The binder covers a patch of strands, loops and helix on a DUF1257 domain-containing protein, a surface that mixes acidic, aromatic and aliphatic side chains. The binder is a nanobody, numbered sequentially along its chain.

Target sequence: MSVYMKLKYKTKFNDKEILKKAFKKANVHYLEKDNELICDIECYELHFIKSKTGEYEIQTRGYNDWKDDIKHFRDKVSEHYNQLAKEKVQKQICDNIKSQIKKNPSYKLEQEEVLEDNSILLTISI

Starting nanobody: QVQLQESGGGLVQPGGSLRLSCAASGDISTFKADGWYRQSPGKQRELVATISSKGRTKHVYSVKGRFTISRENAKNAWYLQMNSLKPEDTGVYYCHAYLGLLRHSWGQGTQVTVSS

Modelled complex:
Amino acid sequence: MSVYMKLKYKTKFNDKEILKKAFKKANVHYLEKDNELICDIECYELHFIKSKTGEYEIQTRGYNDWKDDIKHFRDKVSEHYNQLAKEKVQKQICDNIKSQIKKNPSYKLEQEEVLEDNSILLTISI
Amino acid sequence: QVQLQESGGGLVQPGGSLRLSCAASGDISTFKADGWYRQSPGKQRELVATISSKGRTKHVYSVKGRFTISRENAKNAWYLQMNSLKPEDTGVYYCHAYLGLLRHSWGQGTQVTVSS
């Protein structure tokens, strides 16, 4: 039995710029209005609204049996979001290490590689 | 921008049938969803049925099994077949299109009256 209601889905997304990039990676068109991000999946108008604790919440109106479609969409965006968030942290750590290397004139950064597991290998010579 | 025009409303006895039509000025294959809403006297406008661009339909519980939404892309139209009509189905019926990204279009409404 279908019930028409206001639907809310919690997310772990707390960075708007990473979320926007995740939408682009997922080929999701969106509109930014009034500090909300608005997008569509099929017939669902989805509003990404930042909660008081800083995470985005997905709000829509629809039937209770639409929840699987919306959860699948959230999971798809989460996959891209989490990868982009990880890459941002890795870049910050890598930049900090490279800054420390430059402070010591005895060391020379020779190579920087991204490995298969998305880790970063820095090769340093004396 | 997209204009919608309802037709098929009227007066019918309880137990009777009506078929509402909505004609659109734009290519409905580009719409995200099409629907029918109704407003009874003294009440807020409420959803009746929706059909997605992929043909997935939903009907509110009070009309399930009696009303059927359908869509005909070749004619840029969608329909509401209303069977087993009851006096509580009386109201103004509006067709609705969701075009995506907060864009909506509404018809002007057609009166449906179910009375003996």

Every structure and every change in binding here comes from computation, and none is confirmed by measurement. Each variant is compared with the parent, the best design so far. Substituted residues are always the binder's, and the partners they touch are the target's.

## Variant 1

Problem: In CDR2, Arg56 hydrogen-bonds to target Tyr44 and forms a salt bridge with Asp69, while His59 grazes Tyr63. What do p.Arg56Lys and p.His59Lys do?

Solution: The predicted effect is negative, and no reliable pose emerges. Lysine keeps the charge but may not reproduce arginine's reach and hydrogen bonding.

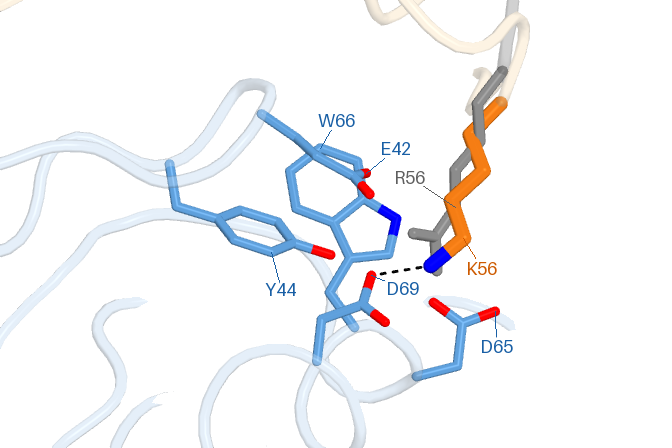
p.Arg56Lys near target Tyr44 and Asp69, with the old side chain gray, the new one orange and target residues blue. Each close-up shows one of several predicted models, with close polar atoms joined by dashes; a bond that most other predictions lack is treated as absent in the text.

## Variant 2

Problem: Ala33 brushes target Cys43; Lys58 meets Tyr63, Trp66 and Asp65; Tyr98 hydrogen-bonds to Asp40 and Glu45; Leu101 rests against His29 and Tyr30. How do p.Ala33Leu, p.Lys58Trp, p.Tyr98Arg and p.Leu101Lys fare?

Solution: The calculation strongly disfavors them and cannot place the binder with confidence. Losing Lys58's salt bridge and putting charge at an oily contact may both contribute.

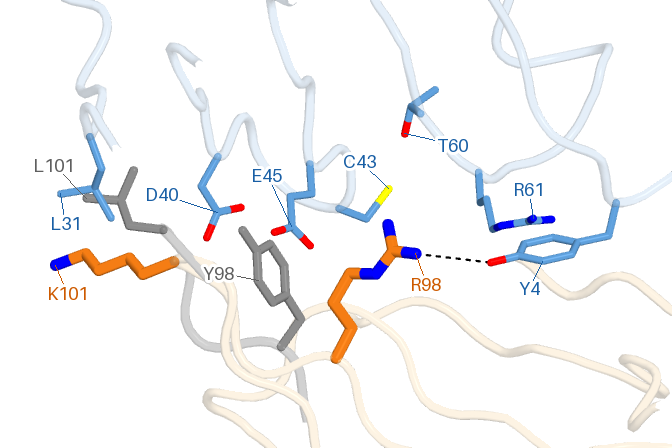
p.Tyr98Arg and p.Leu101Lys near target Leu31, Asp40 and Glu45.

## Variant 3

Problem: Lys32 skims target Asp40, Glu42 and Cys43, and Leu102 lies against Leu31, Ile38 and Glu45. What follows from p.Lys32Arg and p.Leu102Gly, together with p.Lys58His and p.Tyr98Leu?

Solution: This is a far poorer predicted binder, with an uncertain pose. Glycine removes a packing side chain and histidine is mostly uncharged, but no single cause is isolated.

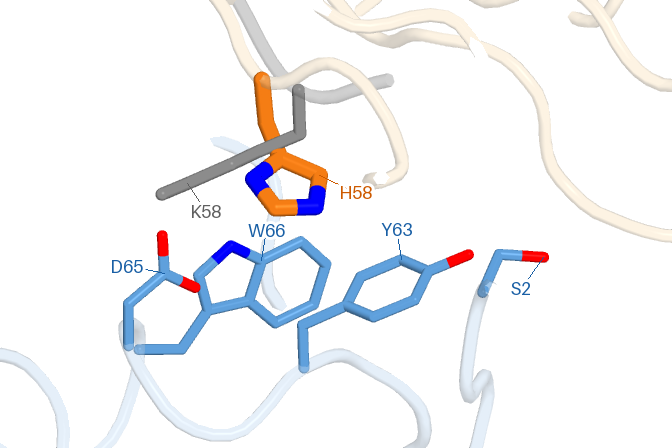
p.Lys58His near target Tyr63, Asp65 and Trp66.

## Variant 4

Problem: Thr50 in CDR2 just reaches target Tyr63, and Tyr98 in CDR3 bonds to Asp40 and Glu45. What about p.Thr50Val with p.Tyr98Leu?

Solution: The calculation strongly favors this variant, which becomes the parent. Val50 settles against target Cys43, while Leu98 touches the target only lightly. Binder Leu47 gains contact with Trp66 and a backbone hydrogen bond to Tyr63. Several polar contacts disappear, so better nonpolar fit may outweigh them, though the credit belongs to the pair.

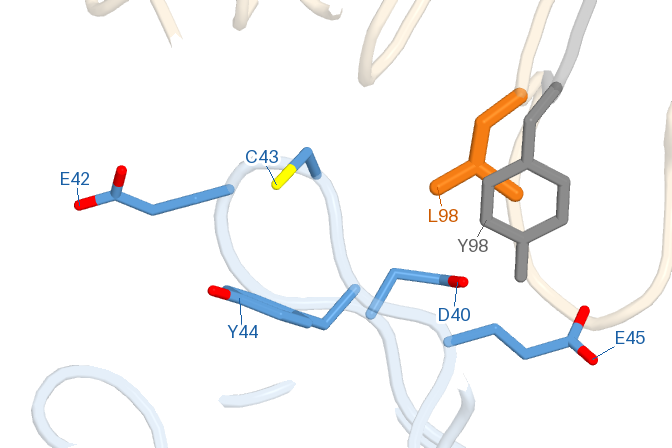
p.Tyr98Leu beside target Asp40, Cys43 and Glu45.

## Variant 5

Problem: Ala33 in CDR1 now sits against target Cys43, and Gly100 in CDR3 grazes Asp40. How do p.Ala33Arg and p.Gly100Asn compare?

Solution: The variant is a poorer predicted binder. Arg33 gains a salt bridge to Asp40 and a hydrogen bond to the Tyr44 backbone, while Asn100 finds no lasting partner. The contacts do not readily explain the decline.

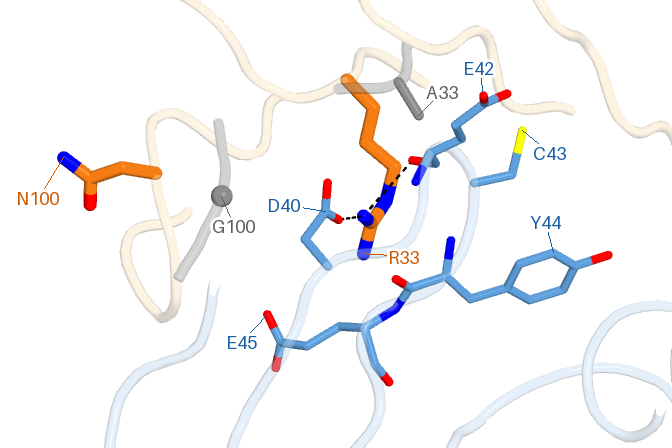
p.Ala33Arg and p.Gly100Asn near target Asp40 and Tyr44.

## Variant 6

Problem: Ser52 contacts target Glu42, Leu98 and Gly100 skim Asp40, and Leu102 covers Leu31 and Ile38. What comes of p.Ser52Asn, p.Leu98Tyr, p.Gly100Ala and p.Leu102Ile?

Solution: The predicted effect is strongly negative. Tyr98 regains its hydrogen bonds, but the pose shifts and binder Leu47 loses its hold on target Tyr4 and Tyr63. Local gains may cost the fit elsewhere.

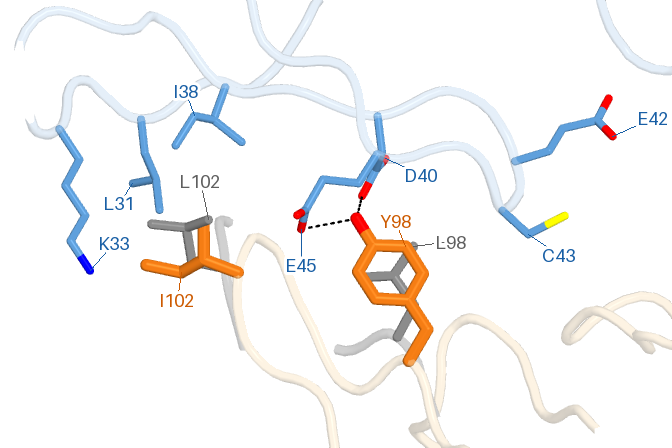
p.Leu102Ile and p.Leu98Tyr near target Leu31, Ile38 and Glu45.

## Variant 7

Problem: Ser52 touches target Glu42, Arg56 pairs with Asp69, His59 brushes Trp66, and Leu101 meets Tyr30 and Leu31. What happens with p.Ser52Arg, p.Arg56Tyr, p.His59Tyr and p.Leu101Ile?

Solution: Predicted binding falls sharply. Arg52 and Tyr56 both hydrogen-bond to Glu42, and Ile101 broadens its contacts. Position 56 no longer bridges to Asp69, however, which is a plausible cost.

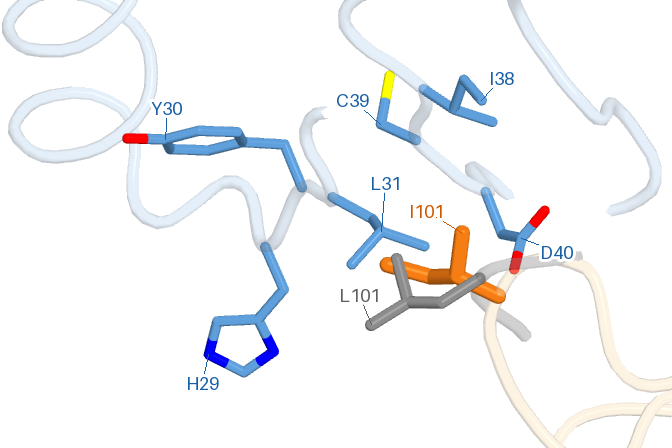
p.Leu101Ile among target His29, Tyr30, Leu31 and Ile38.

## Variant 8

Problem: Lys58 lies along target Tyr44 and Trp66 and pairs with Asp69, while Leu102 covers Leu31 and Ile38. What do p.Lys58Ala and p.Leu102Gly do?

Solution: They are heavily disfavored by the calculation. Ala58 touches Tyr63 and Trp66 but cannot form a salt bridge, and Gly102 hardly reaches Ile38. Both sites probably need more side chain.

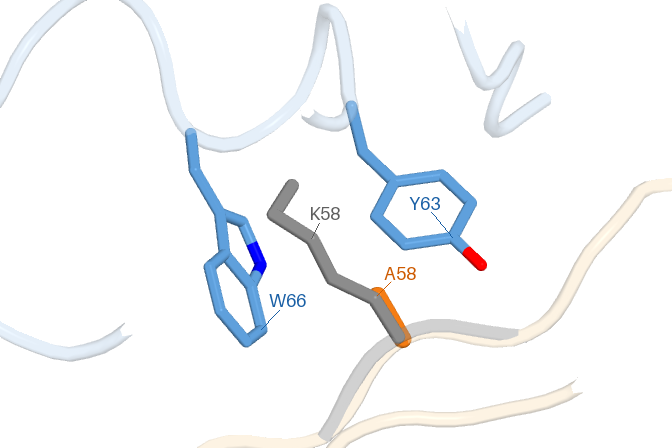
p.Lys58Ala near target Tyr63 and Trp66, with the old binder laid onto the new pose.

## Variant 9

Problem: Val50 contacts target Cys43, Leu98 lightly meets the stretch around it, Leu102 covers Ile38, and His104 hydrogen-bonds to Glu45. How do p.Val50Thr, p.Leu98Tyr, p.Leu102Gly and p.His104Asn fare?

Solution: A much poorer predicted binder results, without a dependable pose. Undoing both earlier gains while stripping position 102 could account for this.

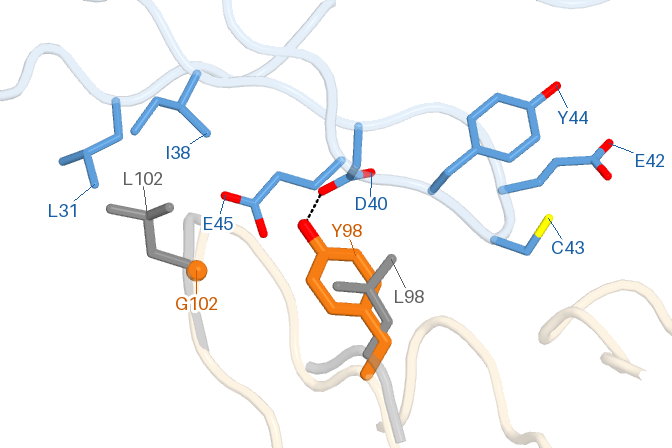
p.Leu98Tyr and p.Leu102Gly near target Ile38, Asp40 and Glu45.

## Variant 10

Problem: Lys32 grazes target Asp40 and Glu42, Ala33 meets Cys43, and Leu101 and Leu102 share Leu31. What follows from p.Lys32Asn, p.Ala33Trp, p.Leu101Lys and p.Leu102Met?

Solution: The predicted effect is very negative and the pose unresolved. Lysine may again suit the nonpolar patch badly, although the other substitutions could contribute.

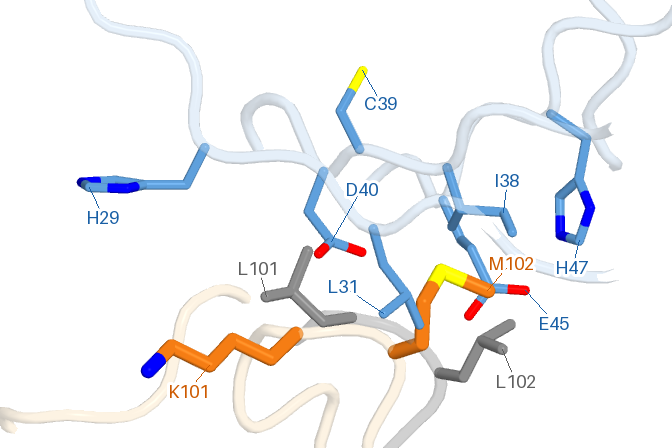
p.Leu102Met and p.Leu101Lys near target Leu31 and Ile38, laid onto the parent's pose.

## Variant 11

Problem: Val50 rests against target Cys43, and Leu101 touches Tyr30 and Leu31 while its backbone bonds to Asp40. What about p.Val50Thr with p.Leu101Met?

Solution: The calculation strongly disfavors the pair. Met101 preserves leucine's contacts, whereas Thr50 only brushes Cys43 and Trp66. This suggests, without proving it, that a hydroxyl in place of valine's methyl is costly.

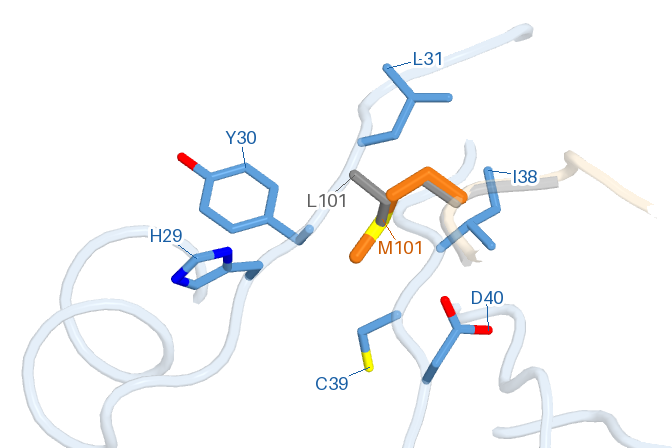
p.Leu101Met beside target His29, Tyr30 and Leu31.

## Variant 12

Problem: Lys58 engages target Tyr44, Trp66 and Asp69, and Leu98 makes only glancing contacts. How do p.Lys58Arg and p.Leu98Gly compare?

Solution: The variant is a far poorer predicted binder. Arg58 keeps the salt bridge but leaves Tyr44, and Gly98 has no steady partner. Shape may matter at 58, or leucine may support the CDR3 loop.

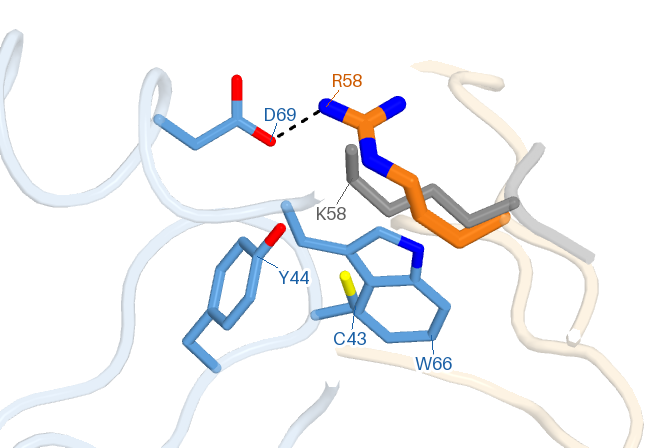
p.Lys58Arg near target Tyr44, Trp66 and Asp69.

## Variant 13

Problem: Arg56 pairs with target Asp69, and Leu98 skims Asp40 and Glu45. What comes of p.Arg56Tyr and p.Leu98Tyr?

Solution: The predicted effect is strongly negative, and the binder has no trustworthy placement. Lost charge and restored bulk are both possible causes.

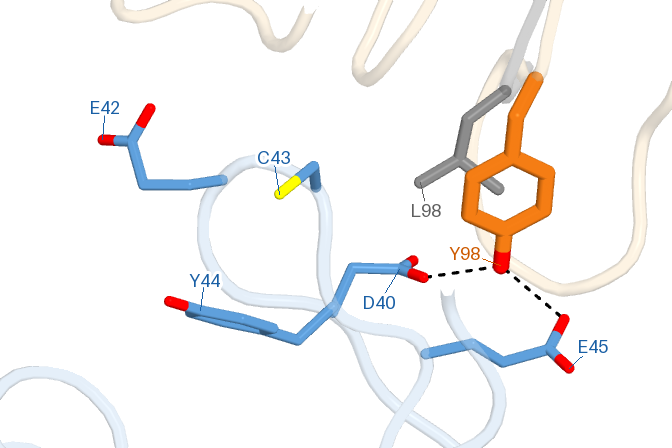
p.Leu98Tyr near target Asp40, Cys43 and Glu45.

## Variant 14

Problem: Lys32 grazes target Asp40 and Glu42, Ala33 meets Cys43, Leu101 contacts Tyr30 and Leu31, and Leu102 covers Leu31 and Ile38. What happens with p.Lys32Arg, p.Ala33Tyr, p.Leu101Ile and p.Leu102His?

Solution: This is a better predicted binder and becomes the parent. Arg32 forms a salt bridge with Asp40. Tyr33 spreads over Glu42, Cys43 and Tyr44 and hydrogen-bonds to the Glu45 backbone. Ile101 extends to His29 and Ile38, and His102 bonds to Glu45 while still touching Ile38. Together they seem to match both the acidic and the nonpolar parts of this surface.

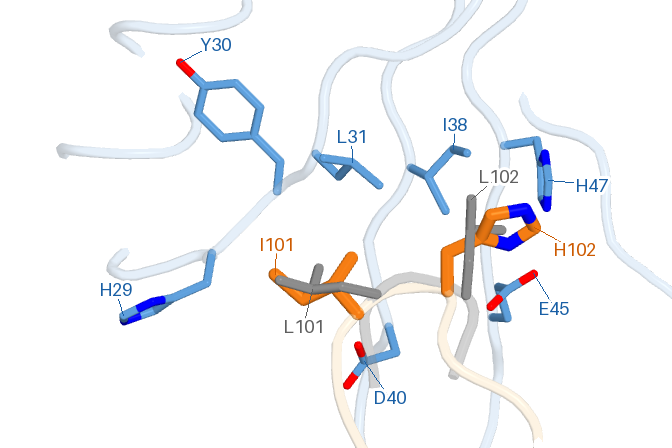
p.Leu101Ile and p.Leu102His near target Tyr30, Ile38 and Glu45.

## Variant 15

Problem: Tyr33 covers target Glu42 through Tyr44, and Arg56 now pairs with both Glu42 and Asp69. What do p.Tyr33Glu and p.Arg56Tyr do?

Solution: The calculation heavily disfavors them, leaving the pose uncertain. Adding an acid and removing a base probably both work against this acidic site.

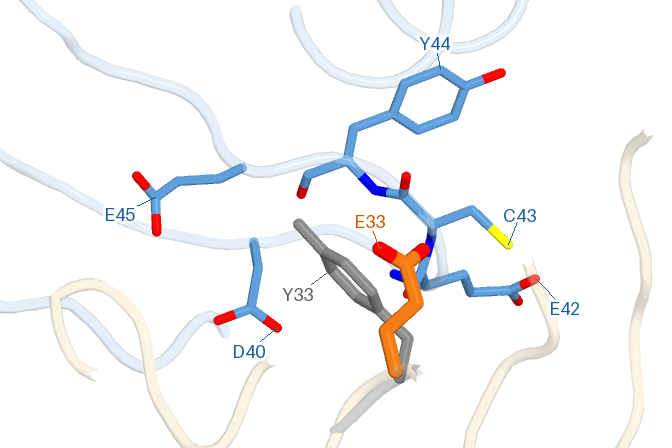
p.Tyr33Glu near target Asp40, Glu42 and Glu45, laid onto the parent's pose.

## Variant 16

Problem: Arg32 pairs with target Asp40, Tyr33 and Val50 share Cys43, and Lys58 engages Tyr44, Trp66 and Asp69. How do p.Arg32Lys, p.Tyr33Leu, p.Val50Thr and p.Lys58Asn fare?

Solution: Predicted binding drops steeply, and no convincing pose appears. Several anchors change together, so the loss cannot be assigned to one.

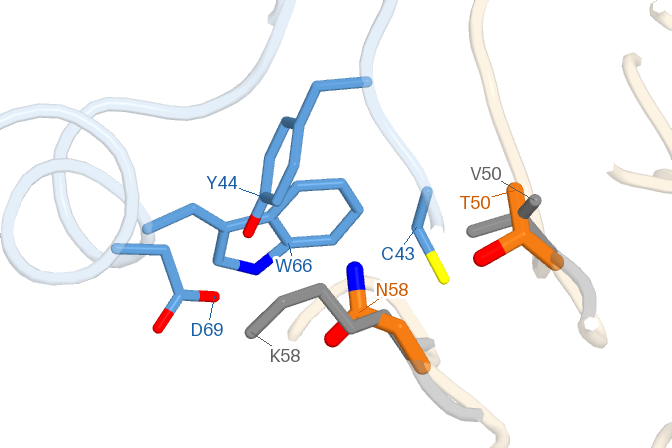
p.Lys58Asn and p.Val50Thr near target Cys43, Trp66 and Asp69, laid onto the parent's pose.

## Variant 17

Problem: Tyr33 bonds to the backbone of target Glu45, and His104 also hydrogen-bonds to that residue. What follows from p.Tyr33Arg and p.His104Lys?

Solution: The predicted effect is strongly negative, with no reliable pose. Positive charge apparently does not replace the fit of these rings, even beside acids.

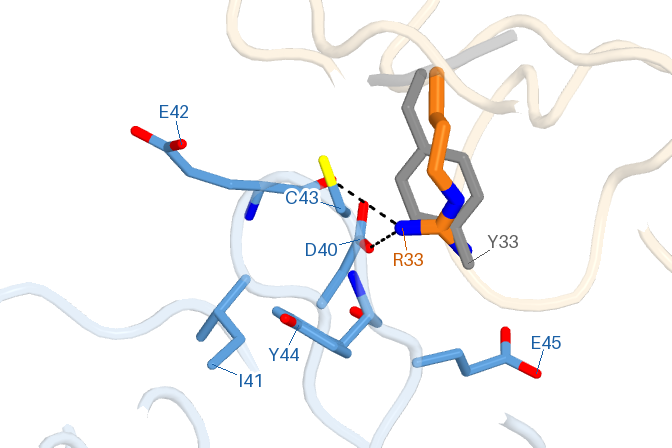
p.Tyr33Arg near target Asp40, Glu42 and Tyr44.

## What the target wants

The best design is variant 14, which carries p.Lys32Arg, p.Ala33Tyr, p.Thr50Val, p.Tyr98Leu, p.Leu101Ile and p.Leu102His. It is a far better predicted binder than the start, and its interface is modelled with confidence.

Final sequence: QVQLQESGGGLVQPGGSLRLSCAASGDISTFRYDGWYRQSPGKQRELVAVISSKGRTKHVYSVKGRFTISRENAKNAWYLQMNSLKPEDTGVYYCHALLGIHRHSWGQGTQVTVSS

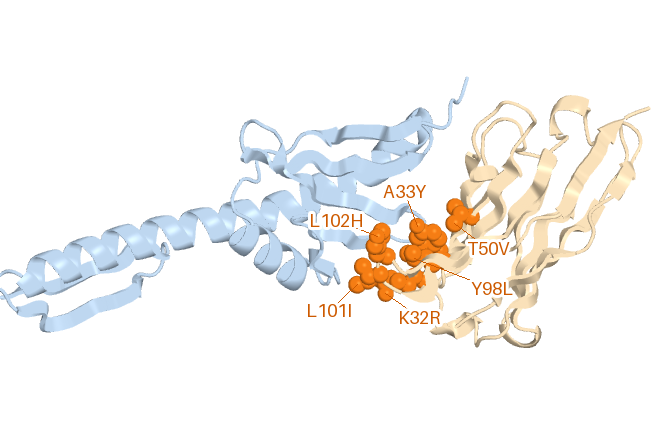
The final complex, with the target pale blue, the binder pale orange and side chains that differ from the start as orange spheres.

The predictions favor positive residues facing the target's acids: binder Arg32 at Asp40, Arg56 at Glu42 and Asp69, and Lys58 at Asp69, lying along Tyr44 and Trp66. They favor binder Tyr33 and Val50 around target Cys43, with leucine at 98. In CDR3, nonpolar Ile101 covers the target's Tyr30, Leu31 and Ile38, while His102 and His104 hydrogen-bond to Glu45. Framework Leu47 adds contacts with target Tyr4, Tyr63 and Trp66.

The calculation disfavors variants that replace binder Arg56 or Lys58, restore Thr50 or Tyr98, put a charge at 33 or 101, or cut 98 or 102 down to glycine. Every substitution is tested in company, so these preferences are inferred from combinations.